Side-chain recognition between a minibinder and a PaaX family regulator

The target is a PaaX family transcriptional regulator from Actinomycetes, possibly a single domain of it. Its site is a helical surface of leucines and aromatic residues, mixed with several arginines and a few acids.

Target sequence: MLAVFSVPEAERNKRHVLRSRLAGLGFGSAAPGVWIAPAHHHEETRHTLERLQLAPYVDLFRGEHLGFAPTAEAVARWWDLASLAKQHEAFLDRHEPVLRAWQARASTPPDEAYRDHLLALDSWRRLPYADPGLPPHLLPDDWPGARSAEVFRALDERLGEAGRGFVSGAGVG

Starting minibinder, 80 residues: SEKEEKKIENFLLEAEVDEQLIEYFLKKAYEYKKEGKSYEEFMKDMEKVFEKLDEVYGYLDEEDEEDREYFKEGLKKLFQ

Modelled complex:
């Protein structure tokens, strides 16, 4: 999917907002005013731009990369994959030790489960805004995103019931 | 106080609030609890930070409502 936008100079603040929102939706930058994402982001992109009243500045196109270079090389130019990998690695550095500690415990104290579950949810929520959901064959070898998803899923599964029980007061009932 | 509010404003401007916000609130909740302060006192002080965040960054998406309730109700429970 291709997003082409044009914002008048007098409305520079809208240009900044638009760039920030497209990056958060997982768009890569192909050229000034030209942004790219996987086509499955179309409905989410349209809804977000309409809600923010930015739709008048953007045209959305569906198409295929026919390009002269391999698509994987183009992806590496359109996205800052090194920055995305660092965000996943930071998630792993923070949350993987927490998961291992919980896996070694027999009990699940509700207040501790709530704390670690909330922090994992908060960290994971930010990764979708920075990760475009690219097919694995377009990503570098040893891409950390799959392991991040496994760690988050395991934490959510291990801590979710106890954390929600802490909040509701139904922990033993 | 106006001096404390200015410290909070500087923190929000310098720290890219979204990355540290949940951890900041949890840290403050435990500090208030340790000092014997009430949930109501904590929420009164933190409400100013939350209002400033909404003013600067706009309204959060409706899809985040469950996460907000999980956060707010859990914080309340921590003081019990």
């Amino acid at each position: 999917m291709l997003a082409v936008f044009s914002v008048p100079e007098a409305e520079r603040n809208k240009r900044h907002v638009l760039r920030s929102r497209l990056a958060g939706l997982g768009f890569g930058s192909a050229a000034p005013g030209v942004w790219i994402a996987p086509a499955h982001h179309h409905e989410e992109t349209r809804h977000t731009l309409e809600r923010l009243q930015l739709a008048p500045y953007v045209d959305l196109f569906r198409g295929e990369h026919l390009g002269f270079a391999p698509t994987a090389e183009a992806v590496a130019r359109w996205w800052d994959l090194a920055s995305l990998a660092k965000q996943h690695e930071a998630f792993l550095d923070r949350h993987e030790p927490v998961l291992r500690a919980w896996q070694a415990r027999a009990s699940t104290p509700p207040d501790e489960a709530y704390r670690d579950h909330l922090l994992a949810l908060d960290s994971w929520r930010r990764l979708p805004y920075a990760d475009p959901g690219l097919p694995p064959h377009l990503l570098p070898d040893d891409w950390p995103g799959a392991r991040s998803a496994e760690v988050f899923r395991a934490l959510d599964e291990r801590l979710g019931e106890a954390g929600r029980g802490f909040v509701s007061g139904a922990g033993v009932g | 106080s106006e001096k404390e509010e200015k410290k909070i404003e500087n923190f929000l401007l310098e720290a890219e609030v979204d990355e540290q916000l949940i951890e900041y609130f949890l840290k403050k909740a435990y500090e208030y609890k340790k000092e014997g302060k009430s949930y109501e006192e904590f929420m009164k002080d933190m409400e100013k930070v939350f209002e400033k965040l909404d003013e600067v960054y706009g309204y959060l998406d409706e899809e985040d409502e469950e996460d907000r309730e999980y956060f707010k109700e859990g914080l309340k429970k921590l003081f019990q």

The site's nonpolar residues include Y114, L118, L119, F166 and V167, and its charged ones include R94, D122, R125 and R126. The binder meets them mainly with its second and fourth helices. However believable, the structures and binding effects described here are computed, not measured. Each design is compared with the template, the best design up to that point.

The first design carries G74V, at a fourth-helix glycine that grazes target Y114, F166 and V167. The mutation is predicted to be very harmful. No reliable bound arrangement emerges, probably because the helix lies too close to the target to admit a branched side chain.

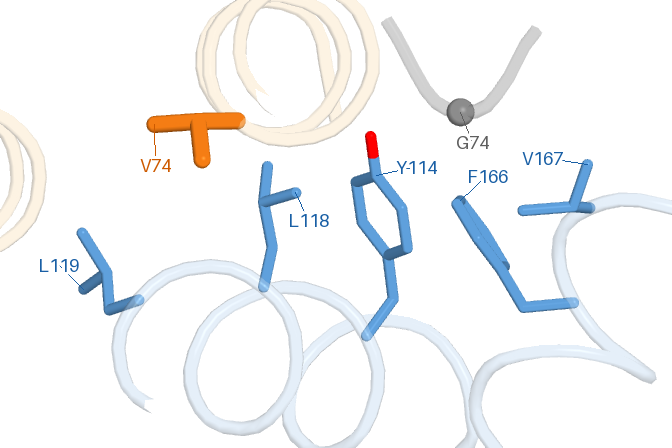
G74V laid onto the template's pose near target Y114, F166 and V167, with the old side chain gray, the new one orange and target residues blue. Dashes in these pictures mark polar contacts in a single prediction; the discussion ignores those that don't recur across predictions.

E19H replaces a second-helix glutamate that only brushes target R126. This is predicted to be helpful, and the design becomes the template. The histidine rests against target R94 and hydrogen bonds to D122 and S123, suggesting that a largely neutral polar ring suits these mixed charges better than an acid.

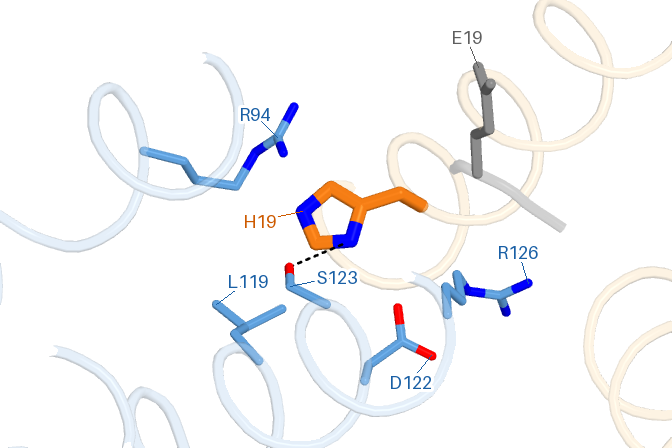
E19H among target R94, D122, S123 and R126.

Further along that helix, L26K alters a leucine lying against target L118 and L119. The predicted effect is severely harmful. The binder can no longer be placed with confidence, likely because burying a charge against two leucines is costly.

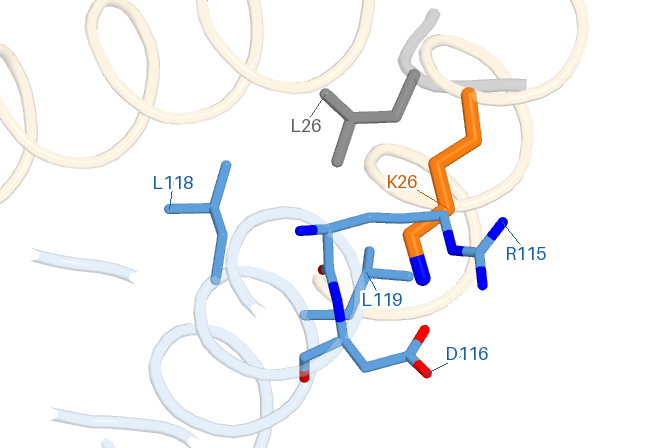
L26K laid onto the template's pose beside target L118 and L119.

D64V removes a fourth-helix aspartate that touches target R125 and forms a salt bridge with it. The exchange is predicted to be harmless but brings no gain, so it is not kept. In a shifted pose the valine still touches R125, which suggests that this salt bridge contributes little.

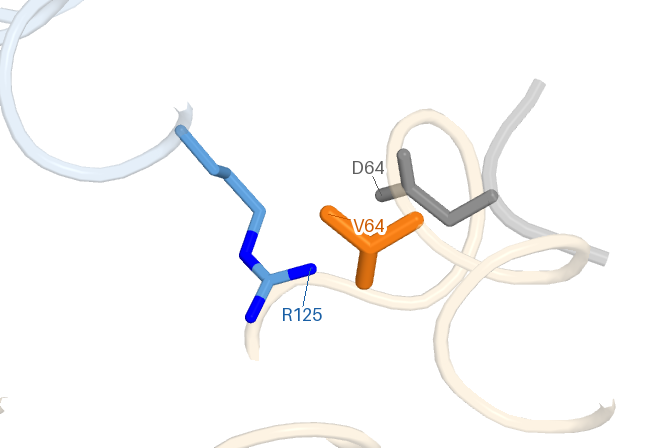
D64V next to target R125.

In the third helix, Y57Q replaces a tyrosine hydrogen bonded to target D122. The prediction is that this is harmful. The binder shifts, the glutamine merely skims target R126, and binder Y30 leaves target R115. Glutamine can form hydrogen bonds too, but may lack the ring's reach and rigidity.

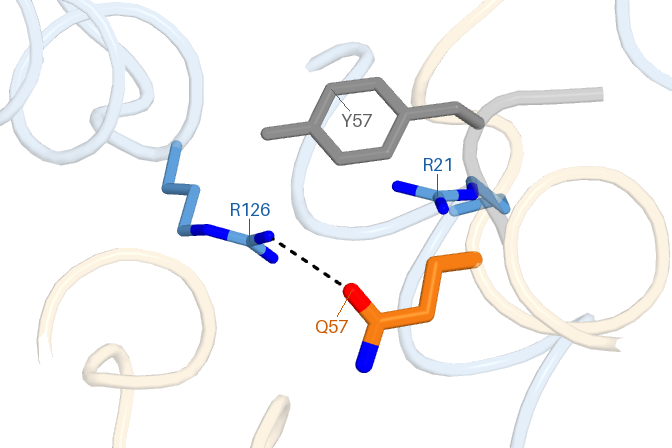
Y57Q near target R21 and R126, with the template laid onto the new pose.

G74I puts isoleucine where the binder's glycine lightly meets target Y114, F166 and V167. It is predicted to be highly harmful. As with valine, no trustworthy complex results; nonpolar surroundings apparently cannot compensate for a lack of room.

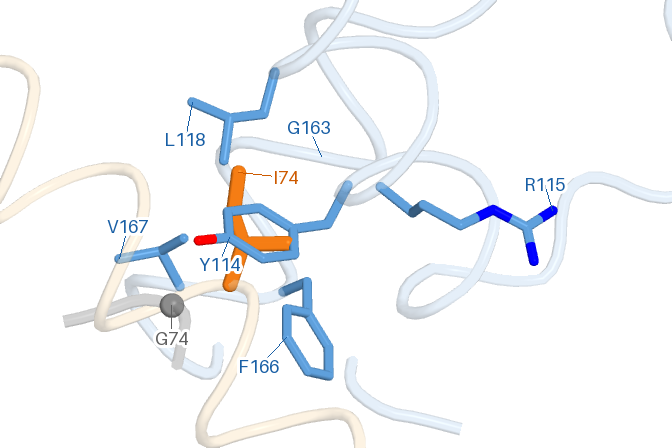
G74I laid onto the template's pose among target Y114, L118, F166 and V167.

The next design, V56D, changes a third-helix valine in marginal contact with target R126. Predicted to be helpful, it joins E19H in the template. The pose adjusts, the aspartate forms salt bridges with target R125 and R126, and binder Y57 settles against R125. The paired charges seem to outweigh both the nearby like charge of target D122 and a lost contact between binder E23 and target L119.

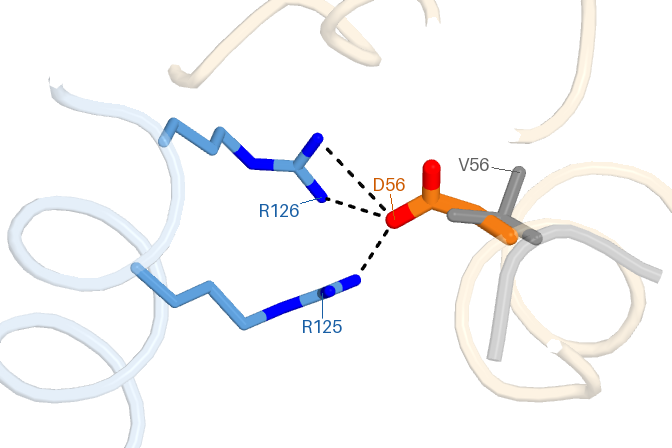
V56D beside target R125 and R126.

H19E restores the original glutamate in place of a histidine that now hydrogen bonds to target R94 and S123 and touches R94 and L119. The reversal is predicted to be harmful. Although the glutamate forms a salt bridge with target R94 and touches R126, this apparently does not replace the histidine's fit.

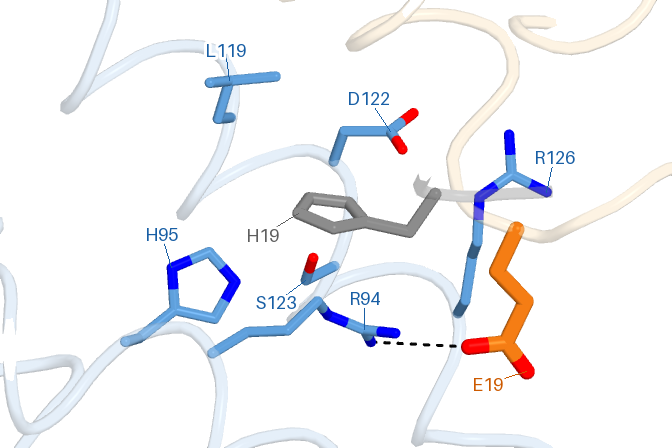
H19E among target R94, L119, D122, S123 and R126.

K77F exchanges a fourth-helix lysine that leans on target F166. A harmful effect is predicted. The phenylalanine also meets F166, and binder E23 gains a salt bridge to target R94, so the contacts do not explain the loss.

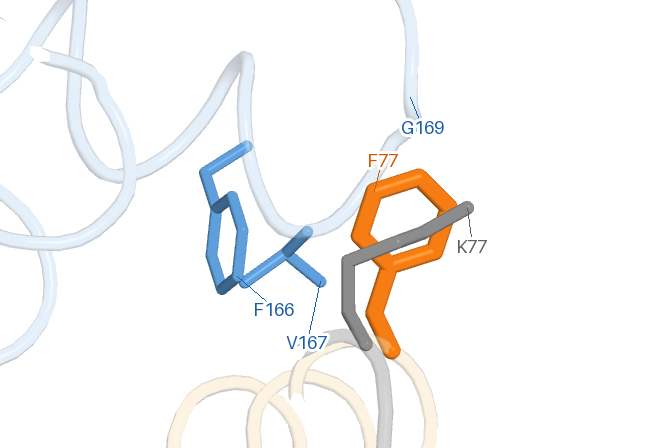
K77F near target F166 and V167.

D56E lengthens the binder aspartate that pairs with target R125 and R126, close to D122. This mutation is predicted to be harmful. The pose moves, the glutamate finds no lasting partner, and binder H19 and Y57 lose their packing against target R94 and R125, respectively. Placement of the charge seems to matter along with its sign.

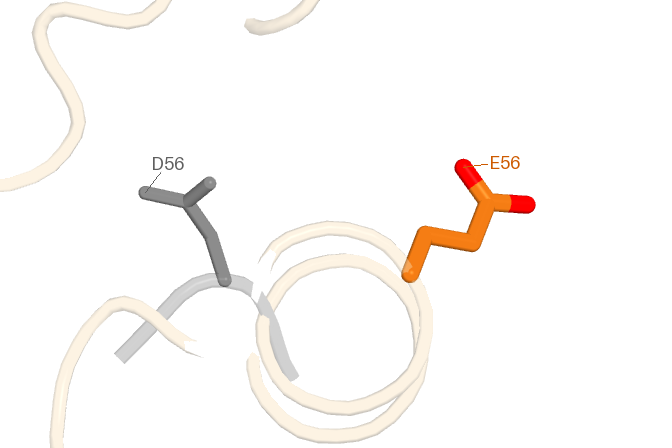
D56E, with the template laid onto the new pose and no target residue near enough to draw.

Y57Q returns on the current template, where the tyrosine lies against target R125. Here it is predicted to be strongly harmful. The glutamine holds no stable contact in the shifted complex, and binder H19 no longer rests on target R94, although other contacts form. The ring may help seat this part of the binder.

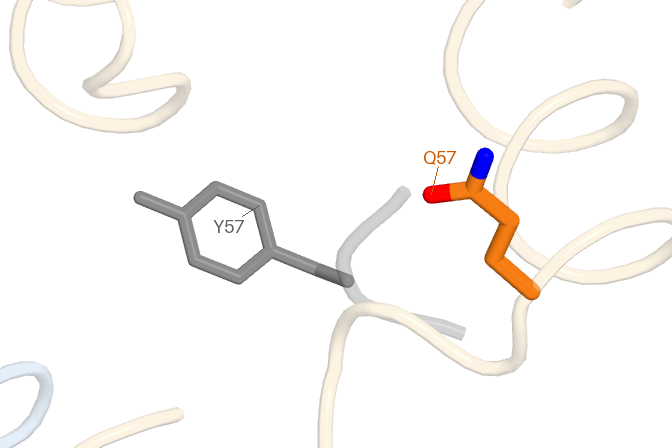
Y57Q, with the template laid onto the new pose and no target residue within drawing range.

L26E substitutes an acid for the binder leucine that contacts target L118 and L119. The change is predicted to be very harmful, and it leaves no credible pose. Since both charges fare badly, the position probably needs a nonpolar side chain.

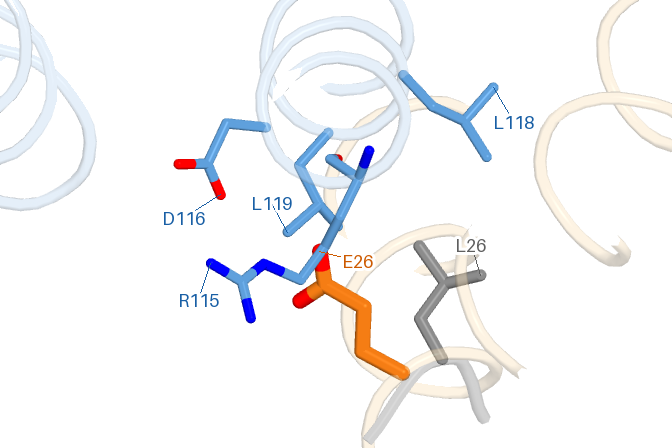
L26E laid onto the template's pose near target R115, L118 and L119.

A15E alters a loop alanine with no consistent target contact. This mutation is predicted to be helpful and is carried into the template. The glutamate has no regular partner either, so contacts offer no explanation, though distant attraction to the target's arginines is conceivable.

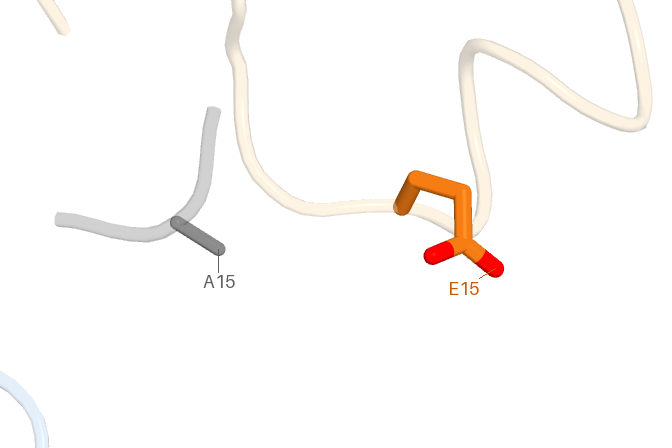
A15E, with the template laid onto the new pose and no target residue close enough to show.

With D56L, a leucine replaces the aspartate bridging target R125 and R126. The substitution is predicted to be harmful. The leucine touches target V17, but both salt bridges disappear, as does a backbone hydrogen bond between the binder's own V17 and target R126. Nonpolar contact appears a poor trade for charge pairing here.

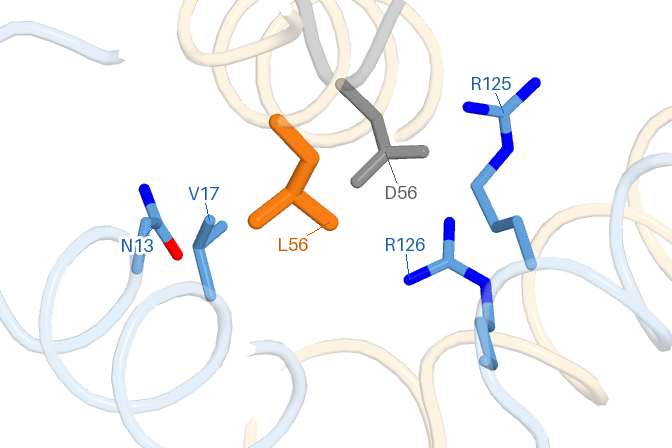
D56L among target N13, V17, R125 and R126.

H19D replaces the histidine that touches and hydrogen bonds to target R94. Its predicted effect is severely harmful. The aspartate contacts target R126 instead, and binder D56 loses its bridge to target R125. Both acids thus trail histidine, perhaps because target D122 repels them.

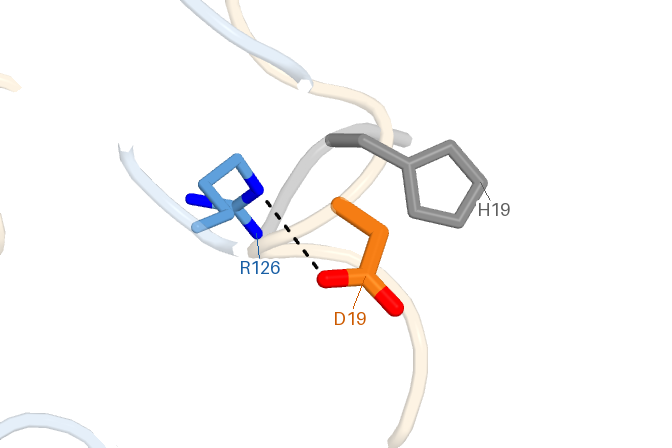
H19D near target R126, with the template laid onto the new pose.

I22V trims a second-helix isoleucine that sits against target L118 and D122. It is predicted to be harmless, with no advantage, and the template stands. The valine keeps only D122, while binder H19 trades its hydrogen bond to target R94 for one to D122 and touches L119 and S123, possibly offsetting the loss.

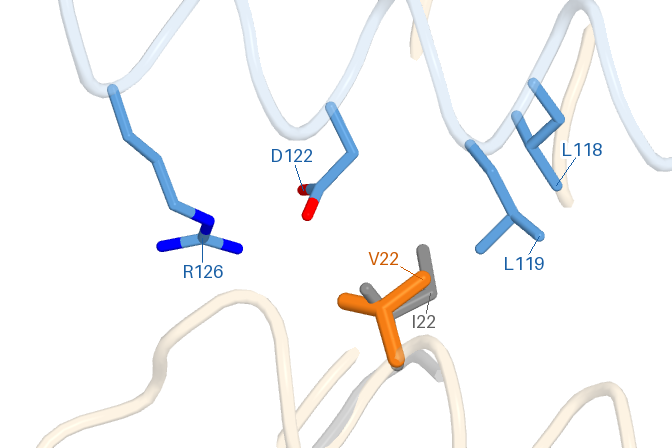
I22V beside target L118, L119, D122 and R126.

The best design overall is A15E/E19H/V56D, which has a confidently modelled interface and is predicted to bind far better than the start.

Final sequence: SEKEEKKIENFLLEEEVDHQLIEYFLKKAYEYKKEGKSYEEFMKDMEKVFEKLDEDYGYLDEEDEEDREYFKEGLKKLFQ

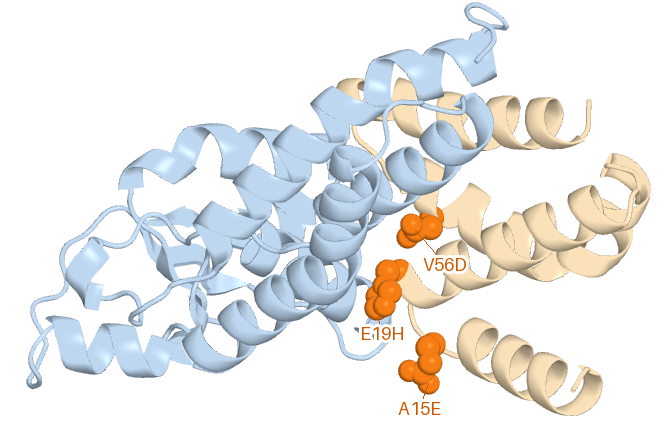
The final complex, with the target pale blue, the binder pale orange and the A15E/E19H/V56D side chains as orange spheres.

Against this target, the predictions favor a close nonpolar fit bordered by well-placed polar groups. The binder does best with leucine at 26 against target L118 and L119, isoleucine or valine at 22, and glycine at 74. Binder Y70 lies among target Y114, H117, L118, L121 and V167, though no mutation tests its contribution. The target's arginines are best met by binder H19 at R94, the short acid D56 at R125 and R126, and the ring of Y57 at R125. Glutamate at binder position 15 and lysine at 77 are also preferred, for less evident reasons. The changes to avoid in the binder are a charge at 26, branched side chains at 74, acids at 19, glutamine at 57, and a longer acid or nonpolar residue at 56.